The target was a MADS-box domain-containing protein from Penicillium. Its binding site was a short stretch of helix with flanking loops, rich in aromatic and aliphatic side chains.

Target sequence: MAALKTTRSKNSSTRKLMHQKQYRRKANMLKKASEYSKMCDADVCVGIRMRETGQVHILSADSSGFWAFLISQLSSYYPTPTVMTDRDLEKTREETVSREQR

Starting minibinder, 91 residues: NELTEEEEEKEMKIAIKAFKEEVKELSKEEQKEFKEELKEVSKEEIKENLRQNVKVFRKYNLSPKEQGFFLLLSLQLLILVVKSRRAAAAQ

Predicted starting complex, target first:
Amino acid sequence: MAALKTTRSKNSSTRKLMHQKQYRRKANMLKKASEYSKMCDADVCVGIRMRETGQVHILSADSSGFWAFLISQLSSYYPTPTVMTDRDLEKTREETVSREQR
Amino acid sequence: NELTEEEEEKEMKIAIKAFKEEVKELSKEEQKEFKEELKEVSKEEIKENLRQNVKVFRKYNLSPKEQGFFLLLSLQLLILVVKSRRAAAAQ
């Protein structure tokens, strides 16, 4: 019982750390794409396919909507792709800043 | 003001010509593979994909080179989605 609980707790912590690392690295990549998009007046889209699961993640710094039709075509892909935009990143940053100022 | 069918068909012809030029840039093996994969998509789905692409080309005023690239990419994504849908249904 104790050994099993320890194993589950350790595996759960490892999975949580991996998920946090993946999110942070995607967020950092999107931040760079957003900076490029604003500085160079460009529409940027990044596609990520997890080879093990086939899960797709799309990162979009695309204020004009140039890539939007292509992204929408992927909505029927299985497993359903996730989409992270620079607007999503700004919302999270604003929430973090607000919490820190309290 | 929607496009007339005549105007749409003219724009589709321009897009198809540009697309064929992009396909020529692929290796002969890639061209053969692409054509075989495209057969798995219904003609109706291909035509609707083309109509949607033409709307994008008009909205963003894409050059023929850009249209060819965009349409090739769009059709490759359509093929990818069709394959994904069939794989999910088989499970």
């Amino acid at each position: 019982m104790a050994a099993l609980k320890t194993t589950r707790s350790k595996n759960s912590s490892t999975r949580k750390l991996m998920h946090q690392k993946q999110y942070r690295r995607k967020a950092n990549m999107l931040k760079k794409a957003s900076e490029y998009s604003k500085m160079c007046d460009a529409d940027v889209c990044v596609g990520i396919r997890m080879r093990e699961t086939g899960q797709v993640h799309i990162l979009s710094a695309d204020s004009s909507g140039f890539w939007a039709f292509l992204i929408s075509q992927l909505s029927s892909y299985y497993p359903t792709p996730t989409v992270m935009t620079d607007r999503d990143l700004e919302k999270t940053r604003e929430e973090t800043v607000s919490r820190e100022q309290r | 003001n929607e496009l007339t069918e005549e105007e749409e068909e003219k724009e589709m012809k321009i897009a198809i010509k540009a697309f064929k030029e992009e396909v020529k840039e692929l290796s002969k093996e890639e061209q053969k593979e692409f054509k075989e994969e495209l057969k798995e998509v219904s003609k109706e789905e291909i035509k609707e994909n083309l109509r949607q692409n033409v709307k994008v080309f008009r909205k963003y005023n894409l050059s023929p080179k850009e249209q060819g690239f965009f349409l090739l990419l769009s059709l490759q994504l359509l093929i990818l989605v069709v394959k994904s849908r069939r794989a999910a249904a088989a499970q």

The site ran from Ser64 to Tyr78 of the target. The binder's third helix lay against target Ser64, Gly65, Phe66 and Phe69, while its fourth helix followed the site from Phe66 to Tyr78. All structures and binding changes described here were computed by a model, and none was measured.

## Candidate 1: F70W, S84V

With F70W and S84V present, the binder's predicted hold on the target loosened greatly. In the starting design, binder Phe70 rested on target Phe66 and Leu70, while binder Ser84 touched Tyr77 and hydrogen-bonded to the backbone of Tyr78. Tryptophan needs more room and valine has no hydroxyl, so either could have been responsible, but the candidate could not be placed reliably on the target.

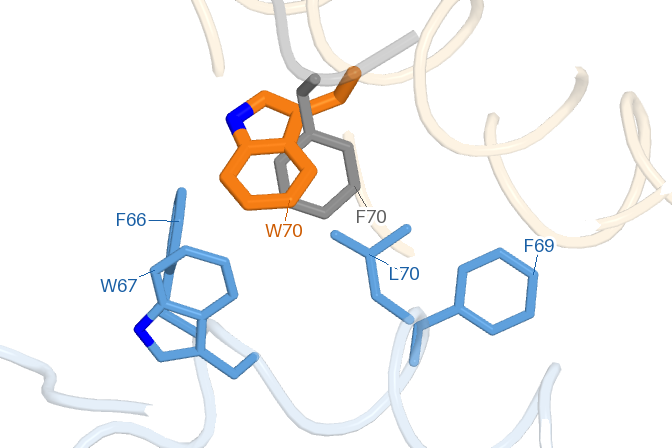
F70W beside target Phe66 and Leu70, with the old side chain in gray, the new one in orange and target residues in blue. Only one of the repeated predictions is pictured each time, with dashes for its possible hydrogen bonds; the text follows the consensus of the predictions, so the two can differ.

## Candidate 2: F70V, V81Q

Combining F70V and V81Q brought a steep decline in modelled binding from the start, and no dependable complex emerged. Valine probably could not reach across target Phe66 and Leu70 as the ring had. Glutamine, meanwhile, put a polar amide where binder Val81 had met target Leu74 and Ser76.

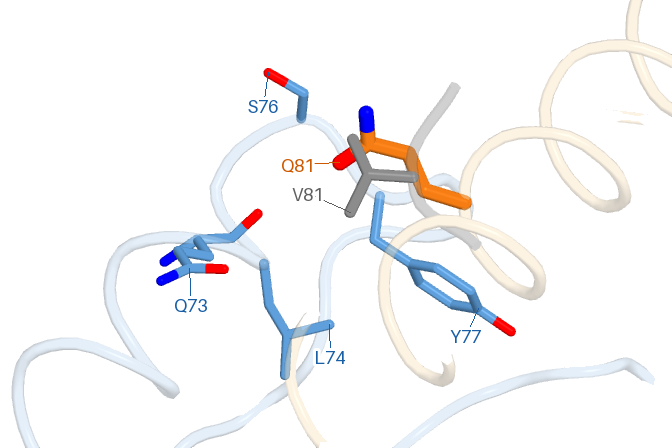
V81Q with target Gln73, Leu74, Ser76 and Tyr77.

## Candidate 3: F70M, L73F

The sequence containing F70M and L73F was predicted to bind more loosely than the start. Binder Met70 still touched target Phe66 and Leu70, and binder Phe73 kept Leu70 while reaching Trp67. Elsewhere, binder Asn53 gained contact with Phe69, and binder Tyr60 lost its hydrogen bond to the Gly65 backbone. These contacts did not clearly explain the decline.

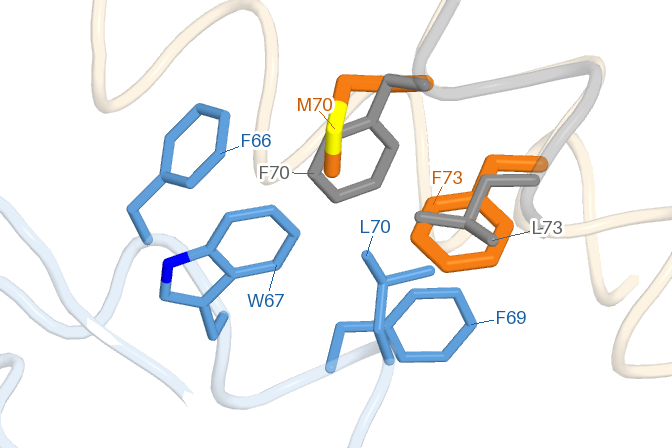
F70M and L73F near target Phe66, Trp67 and Leu70.

## Candidate 4: Q52K, A89Q

Compared with the starting design, Q52K with A89Q came out about equal in computed binding. Binder Lys52 lay on target Phe69 as glutamine had, plausibly because both offer a run of methylene groups to the ring. Position 89 made no lasting target contact in either form. Neither substitution was kept.

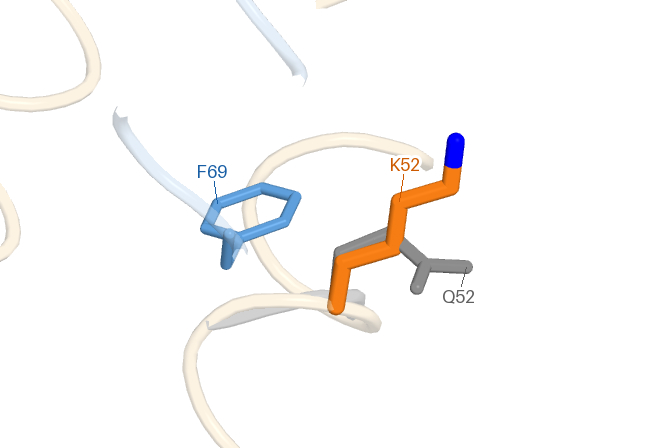
Q52K beside target Phe69.

## Candidate 5: S84T

Introducing S84T into the starting binder decreased its predicted affinity. Threonine retains a hydroxyl, the group with which serine could bond to the backbone of target Tyr78, but adds a methyl branch. That branch may have crowded target Tyr77 or suited the fourth helix less well, although the complex was too uncertain to show either effect.

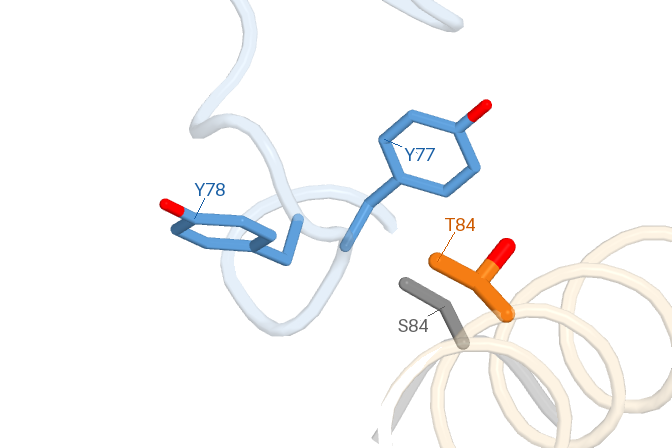
S84T with target Tyr77 and Tyr78.

## Candidate 6: S74Q

Once S74Q was present, the modelled grip was weaker than at the start. Binder Ser74, in the fourth helix, had hydrogen-bonded to target Gln73 through both backbone and side chain. Glutamine can also form hydrogen bonds, but was probably too long for so close an approach. No reliable bound arrangement was found.

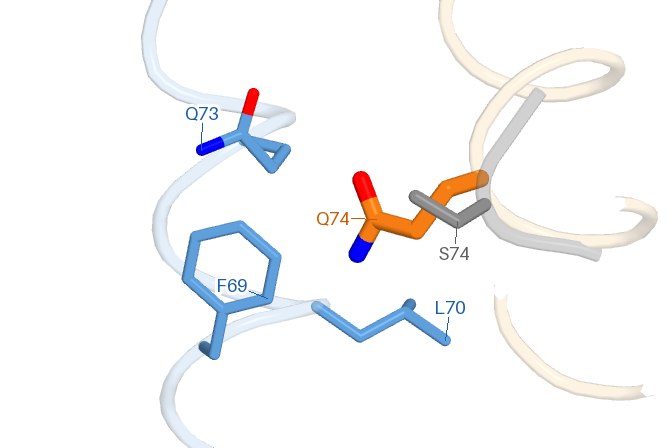
S74Q near target Phe69, Leu70 and Gln73.

## Candidate 7: L80F

The substitution L80F gave a decline in predicted binding from the start. Both leucine and phenylalanine at this fourth-helix position lay against target Tyr77, so the contacts left the loss unexplained. Offering one aromatic ring to another was not in itself an advantage.

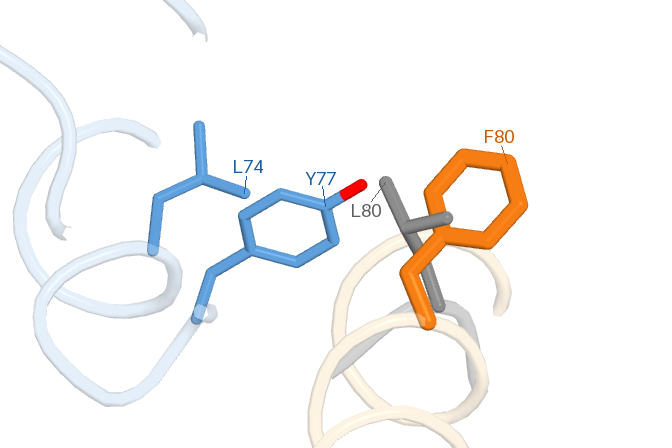
L80F beside target Leu74 and Tyr77.

## Candidate 8: S74Y

The sequence carrying S74Y was expected to bind less tightly than the start, and its position on the target was unresolved. Tyrosine has a hydroxyl, but holds it at the far end of a rigid ring. As with glutamine, the result suggested that serine's pairing with target Gln73 depended on its small size.

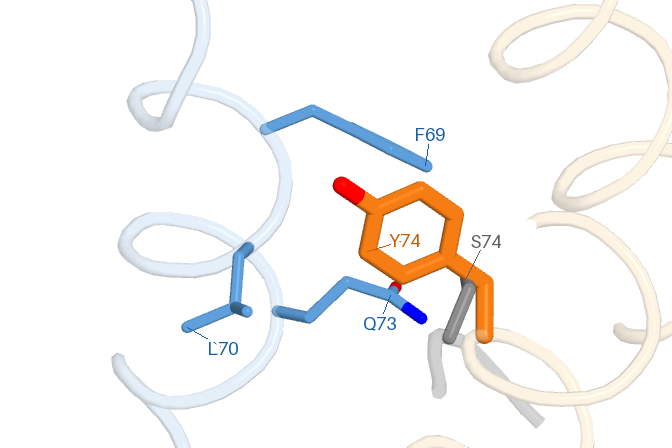
S74Y with target Phe69, Leu70 and Gln73.

## Candidate 9: Y60F

Set against the starting design, Y60F was better in predicted binding. Binder Tyr60, in the third helix, had covered target Ser64, Gly65 and Phe66 and hydrogen-bonded to their backbone. Phenylalanine covered the same loop without those bonds, which perhaps had not repaid the cost of taking the hydroxyl out of water. This candidate became the best design so far.

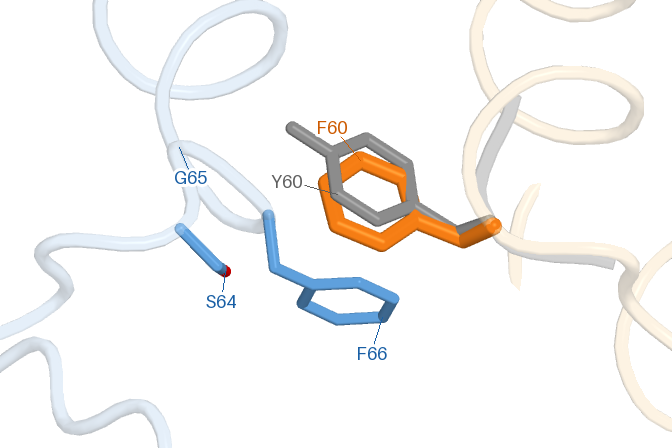
Y60F against target Ser64, Gly65 and Phe66.

## Candidate 10: L62A, L73A, L80K, A88D

Introducing L62A, L73A, L80K and A88D into the Y60F design sharply decreased its computed affinity and left no trustworthy complex. The alanines shortened binder leucines that had touched target Phe66 and Leu70, while lysine and aspartate put charges at positions that had faced Tyr77 and Tyr78. Lost nonpolar contact was a likely cause, though no single substitution could be blamed.

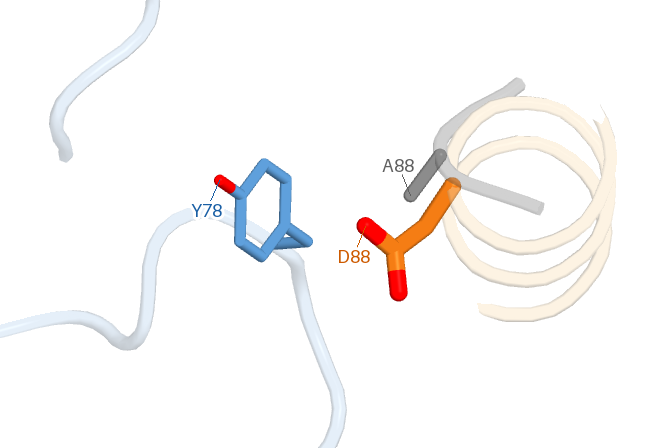
A88D beside target Tyr78.

## Candidate 11: F70L, L77F

With F70L and L77F in place, the predicted hold was looser than that of the best design so far. Binder Leu70 kept target Phe66 but no longer reached target Leu70, whereas binder Phe77 touched both Leu70 and, newly, Leu74. Binder Val56 left Phe69, and binder Lys59 gained a hydrogen bond to the Ser64 backbone. Moving the ring along the helix may have shifted how the binder sat.

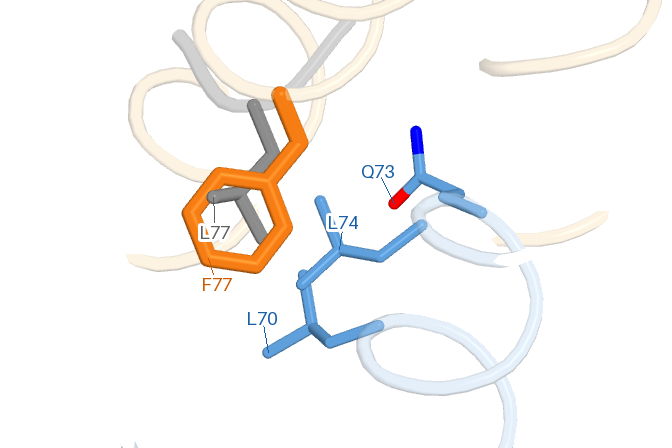
L77F near target Leu70, Gln73 and Leu74.

## Candidate 12: F60S, S74T, R85N, A88L

Together, F60S, S74T, R85N and A88L produced a large fall in modelled binding from the Y60F design. The binder lost its ring over the target's Ser64 to Phe66 loop, along with Arg85, which had touched target Ser76 and bonded to its backbone. It also gained bulk at positions that had faced Gln73 and Tyr78. Any of these could have mattered, and the new contacts could not be established.

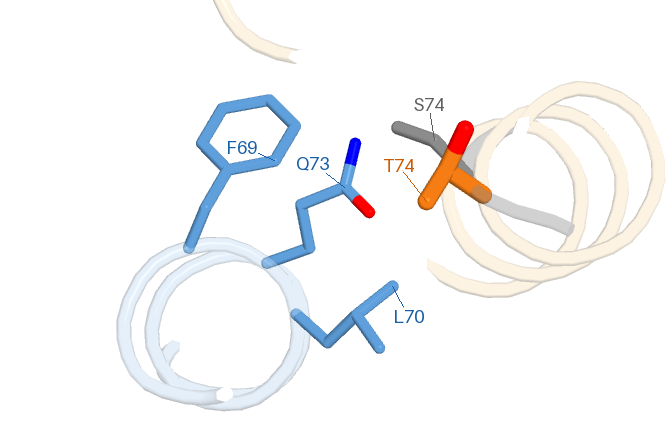
S74T with target Phe69, Leu70 and Gln73.

## Candidate 13: F60I, A88S

The sequence containing F60I and A88S was predicted to bind more loosely than the best design so far. Binder Ile60 retained target Phe66 but lost Ser64 and Gly65, while binder Ser88 touched Tyr78 as alanine had. A flat ring probably covered the loop better than a branched chain, although a contribution from A88S could not be excluded.

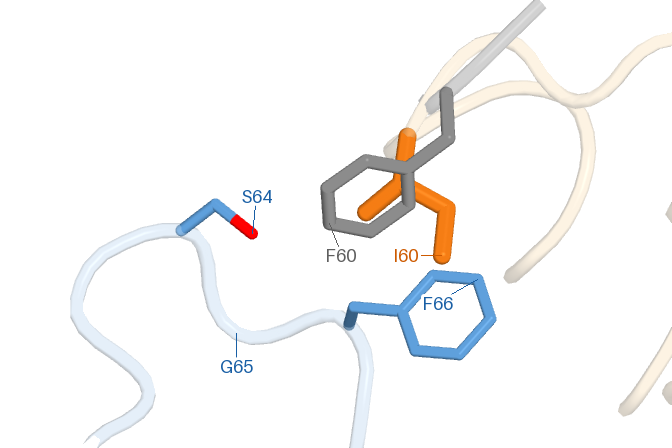
F60I beside target Ser64, Gly65 and Phe66.

## Candidate 14: Q52M, L78K, V81T, R85D

Relative to the Y60F design, Q52M, L78K, V81T and R85D made computed binding worse. Binder Met52 stayed on target Phe69, and binder position 78 still only grazed Gln73. Binder Thr81 kept Ser76 but exchanged contact with Leu74 for a hydrogen bond to the Gln73 backbone. Binder Asp85, short and unable to donate as arginine does, lost Ser76 altogether. The changes at 81 and 85 seemed the likelier causes.

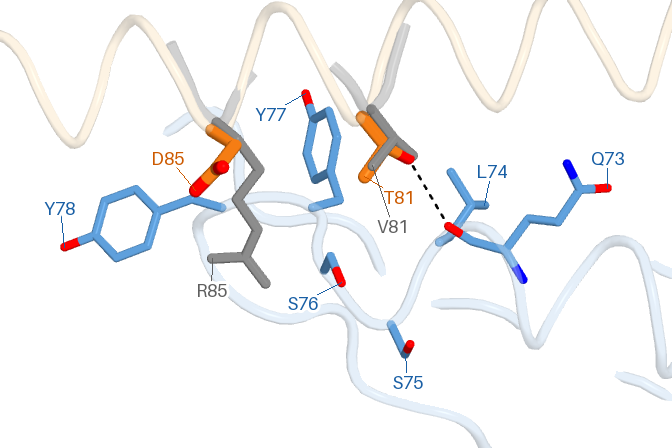
V81T and R85D near target Gln73, Leu74 and Ser76.

## Candidate 15: K59H, S74I, R85Y, A88W

Adding K59H, S74I, R85Y and A88W to the best design so far greatly reduced its predicted affinity, with no credible placement on the target. Binder Lys59 had only brushed target Ser64. More probably at fault were the loss of the serine hydroxyl paired with Gln73, or the large rings at positions that had met Ser76 and Tyr78.

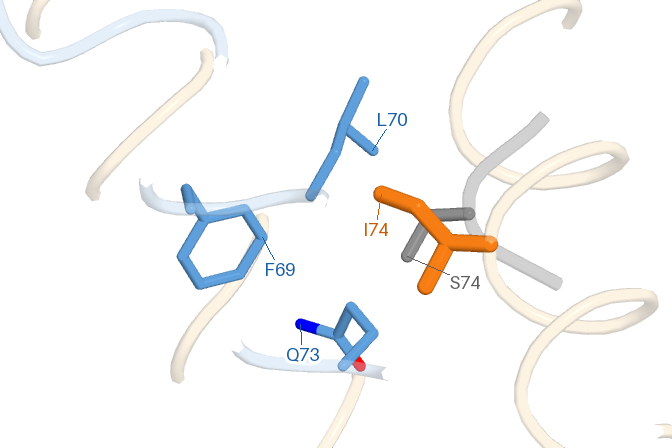
S74I with target Phe69, Leu70 and Gln73.

## Candidate 16: L77F, L80F, R85Y, A88V

When L77F, L80F, R85Y and A88V were present, the modelled hold was far weaker than that of the Y60F design. Binder Phe77 spread from target Leu70 to Gln73 and Leu74, while binder Phe80 and Val88 stayed on Tyr77 and Tyr78, respectively. Binder Tyr85 kept the bond to the Ser76 backbone but now leaned on Tyr78, as did binder Ser84. Binder Val81 lost Leu74. The contacts did not account for so large a decline, though the added bulk may have strained the fit.

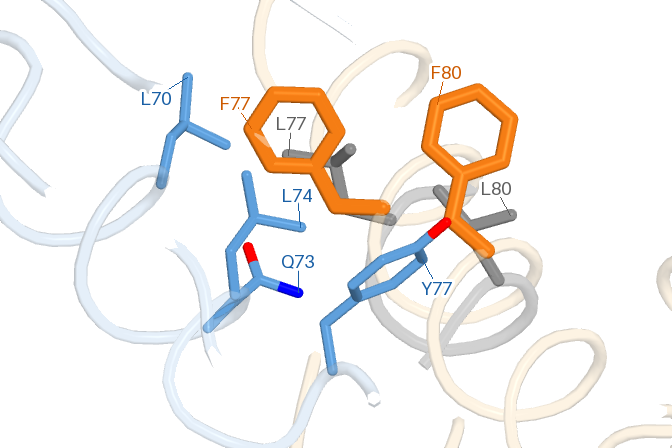
L77F and L80F against target Leu70, Gln73, Leu74 and Tyr77.

## Candidate 17: L77I, V82N

Pairing L77I with V82N gave an improvement in predicted binding over the Y60F design. Binder Leu77 had touched only target Leu70, whereas isoleucine also met Gln73 and Leu74. Phenylalanine had reached the same residues in a poorer candidate, so compact shape may have mattered more than reach. Binder Ala88 lost contact with Tyr78. Position 82 had no steady target contact before or after, making L77I the likelier contributor, though it was not tested alone. Both substitutions were carried forward.

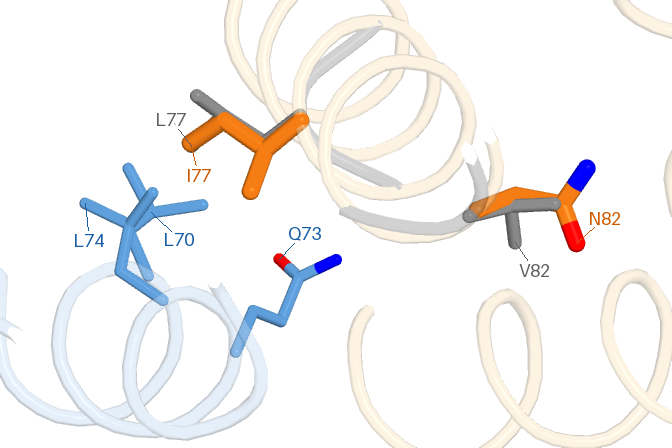
L77I and V82N with target Leu70, Gln73 and Leu74.

## Candidate 18: N53I, L62M, F70Y, L80N

The sequence containing N53I, L62M, F70Y and L80N was predicted to bind more tightly than candidate 17. Binder Ile53 put a nonpolar surface on target Phe69, which asparagine had scarcely reached. Binder Tyr70 preserved the ring's contacts with Phe66 and Leu70 and added a hydrogen bond to the Phe66 backbone. Met62, in the binder's loop, stayed on Phe66, while binder Asn80 largely withdrew from Tyr77.

Elsewhere, binder Asn49 came to rest on Phe69 and bonded to Gln73, and binder Ser84 settled against Tyr78. Fuller coverage of Phe69 and the new hydrogen bonds were plausible reasons for the gain, but the credit could not be divided. All four substitutions were kept.

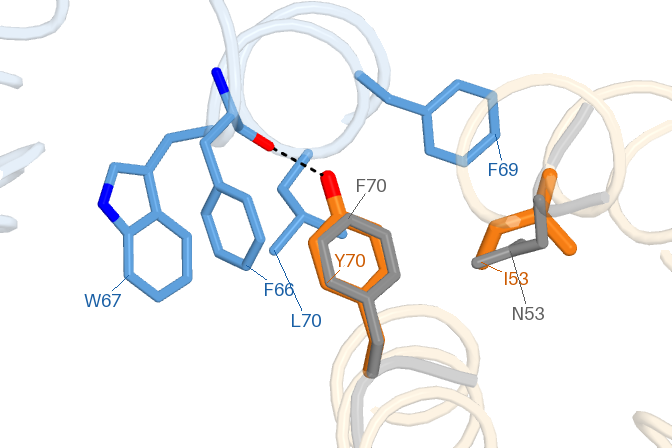
F70Y and N53I near target Phe66, Phe69 and Leu70.

## Candidate 19: I53V, V81F

Against candidate 18, I53V with V81F was far worse in computed binding. Binder Val53 still touched target Phe69, but binder Asn49 and Val56 no longer did. Binder Phe81 kept Ser76 and lost Tyr77, which also parted from binder Ser84 and met binder Asn80 instead. The large ring may have displaced the fourth helix, or the shorter valine may have loosened the cluster around Phe69.

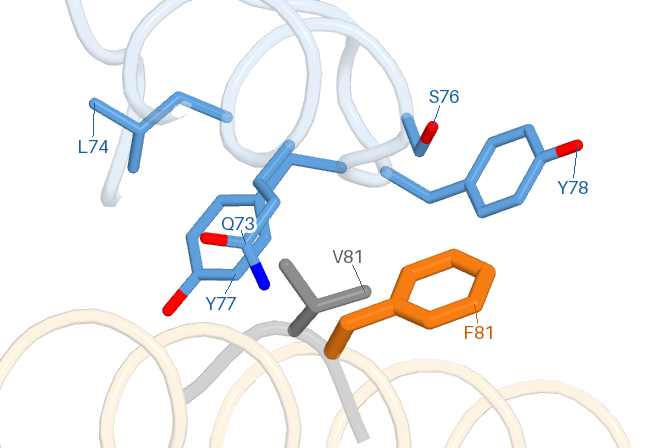
V81F beside target Leu74, Ser76 and Tyr77.

## What the target asked of a binder

Candidate 18 was the best design overall, with far better predicted binding than the start and a confidently modelled interface. It carried N53I, Y60F, L62M, F70Y, L77I, L80N and V82N.

Final sequence: NELTEEEEEKEMKIAIKAFKEEVKELSKEEQKEFKEELKEVSKEEIKENLRQIVKVFRKFNMSPKEQGFYLLLSLQILINVNKSRRAAAAQ

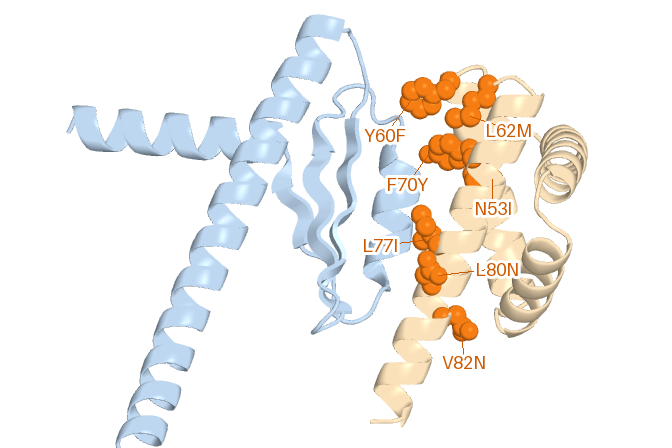
The final complex, with the target in pale blue, the binder in pale orange and side chains that differ from the start as orange spheres.

The predictions favored two aromatic binder residues around target Phe66: phenylalanine at 60 to cover the loop, and tyrosine at 70 to span Phe66 and Leu70 while bonding to the backbone. Of the retained substitutions, only Y60F was tested alone. Nonpolar side chains of moderate size carried much of the remaining interface. Binder Ile53 and Val56, helped by Asn49 and Gln52, covered target Phe69, while binder Met62, Leu73, Ile77 and Val81 followed the surface from Phe66 to Tyr77. Serine was preferred at binder positions 74 and 84, for hydrogen bonds to target Gln73 and the Tyr78 backbone, and alanine remained at 88.

The predictions disfavored enlarging either serine or placing phenylalanine at 80. On the less direct evidence of combined substitutions, they also argued against removing the rings at 60 and 70, using tryptophan at 70, adding rings at 73, 77 or 81, and placing aspartate at 85 or 88. Overall, they favored side chains sized to the available space over larger ones that merely reached more of the target.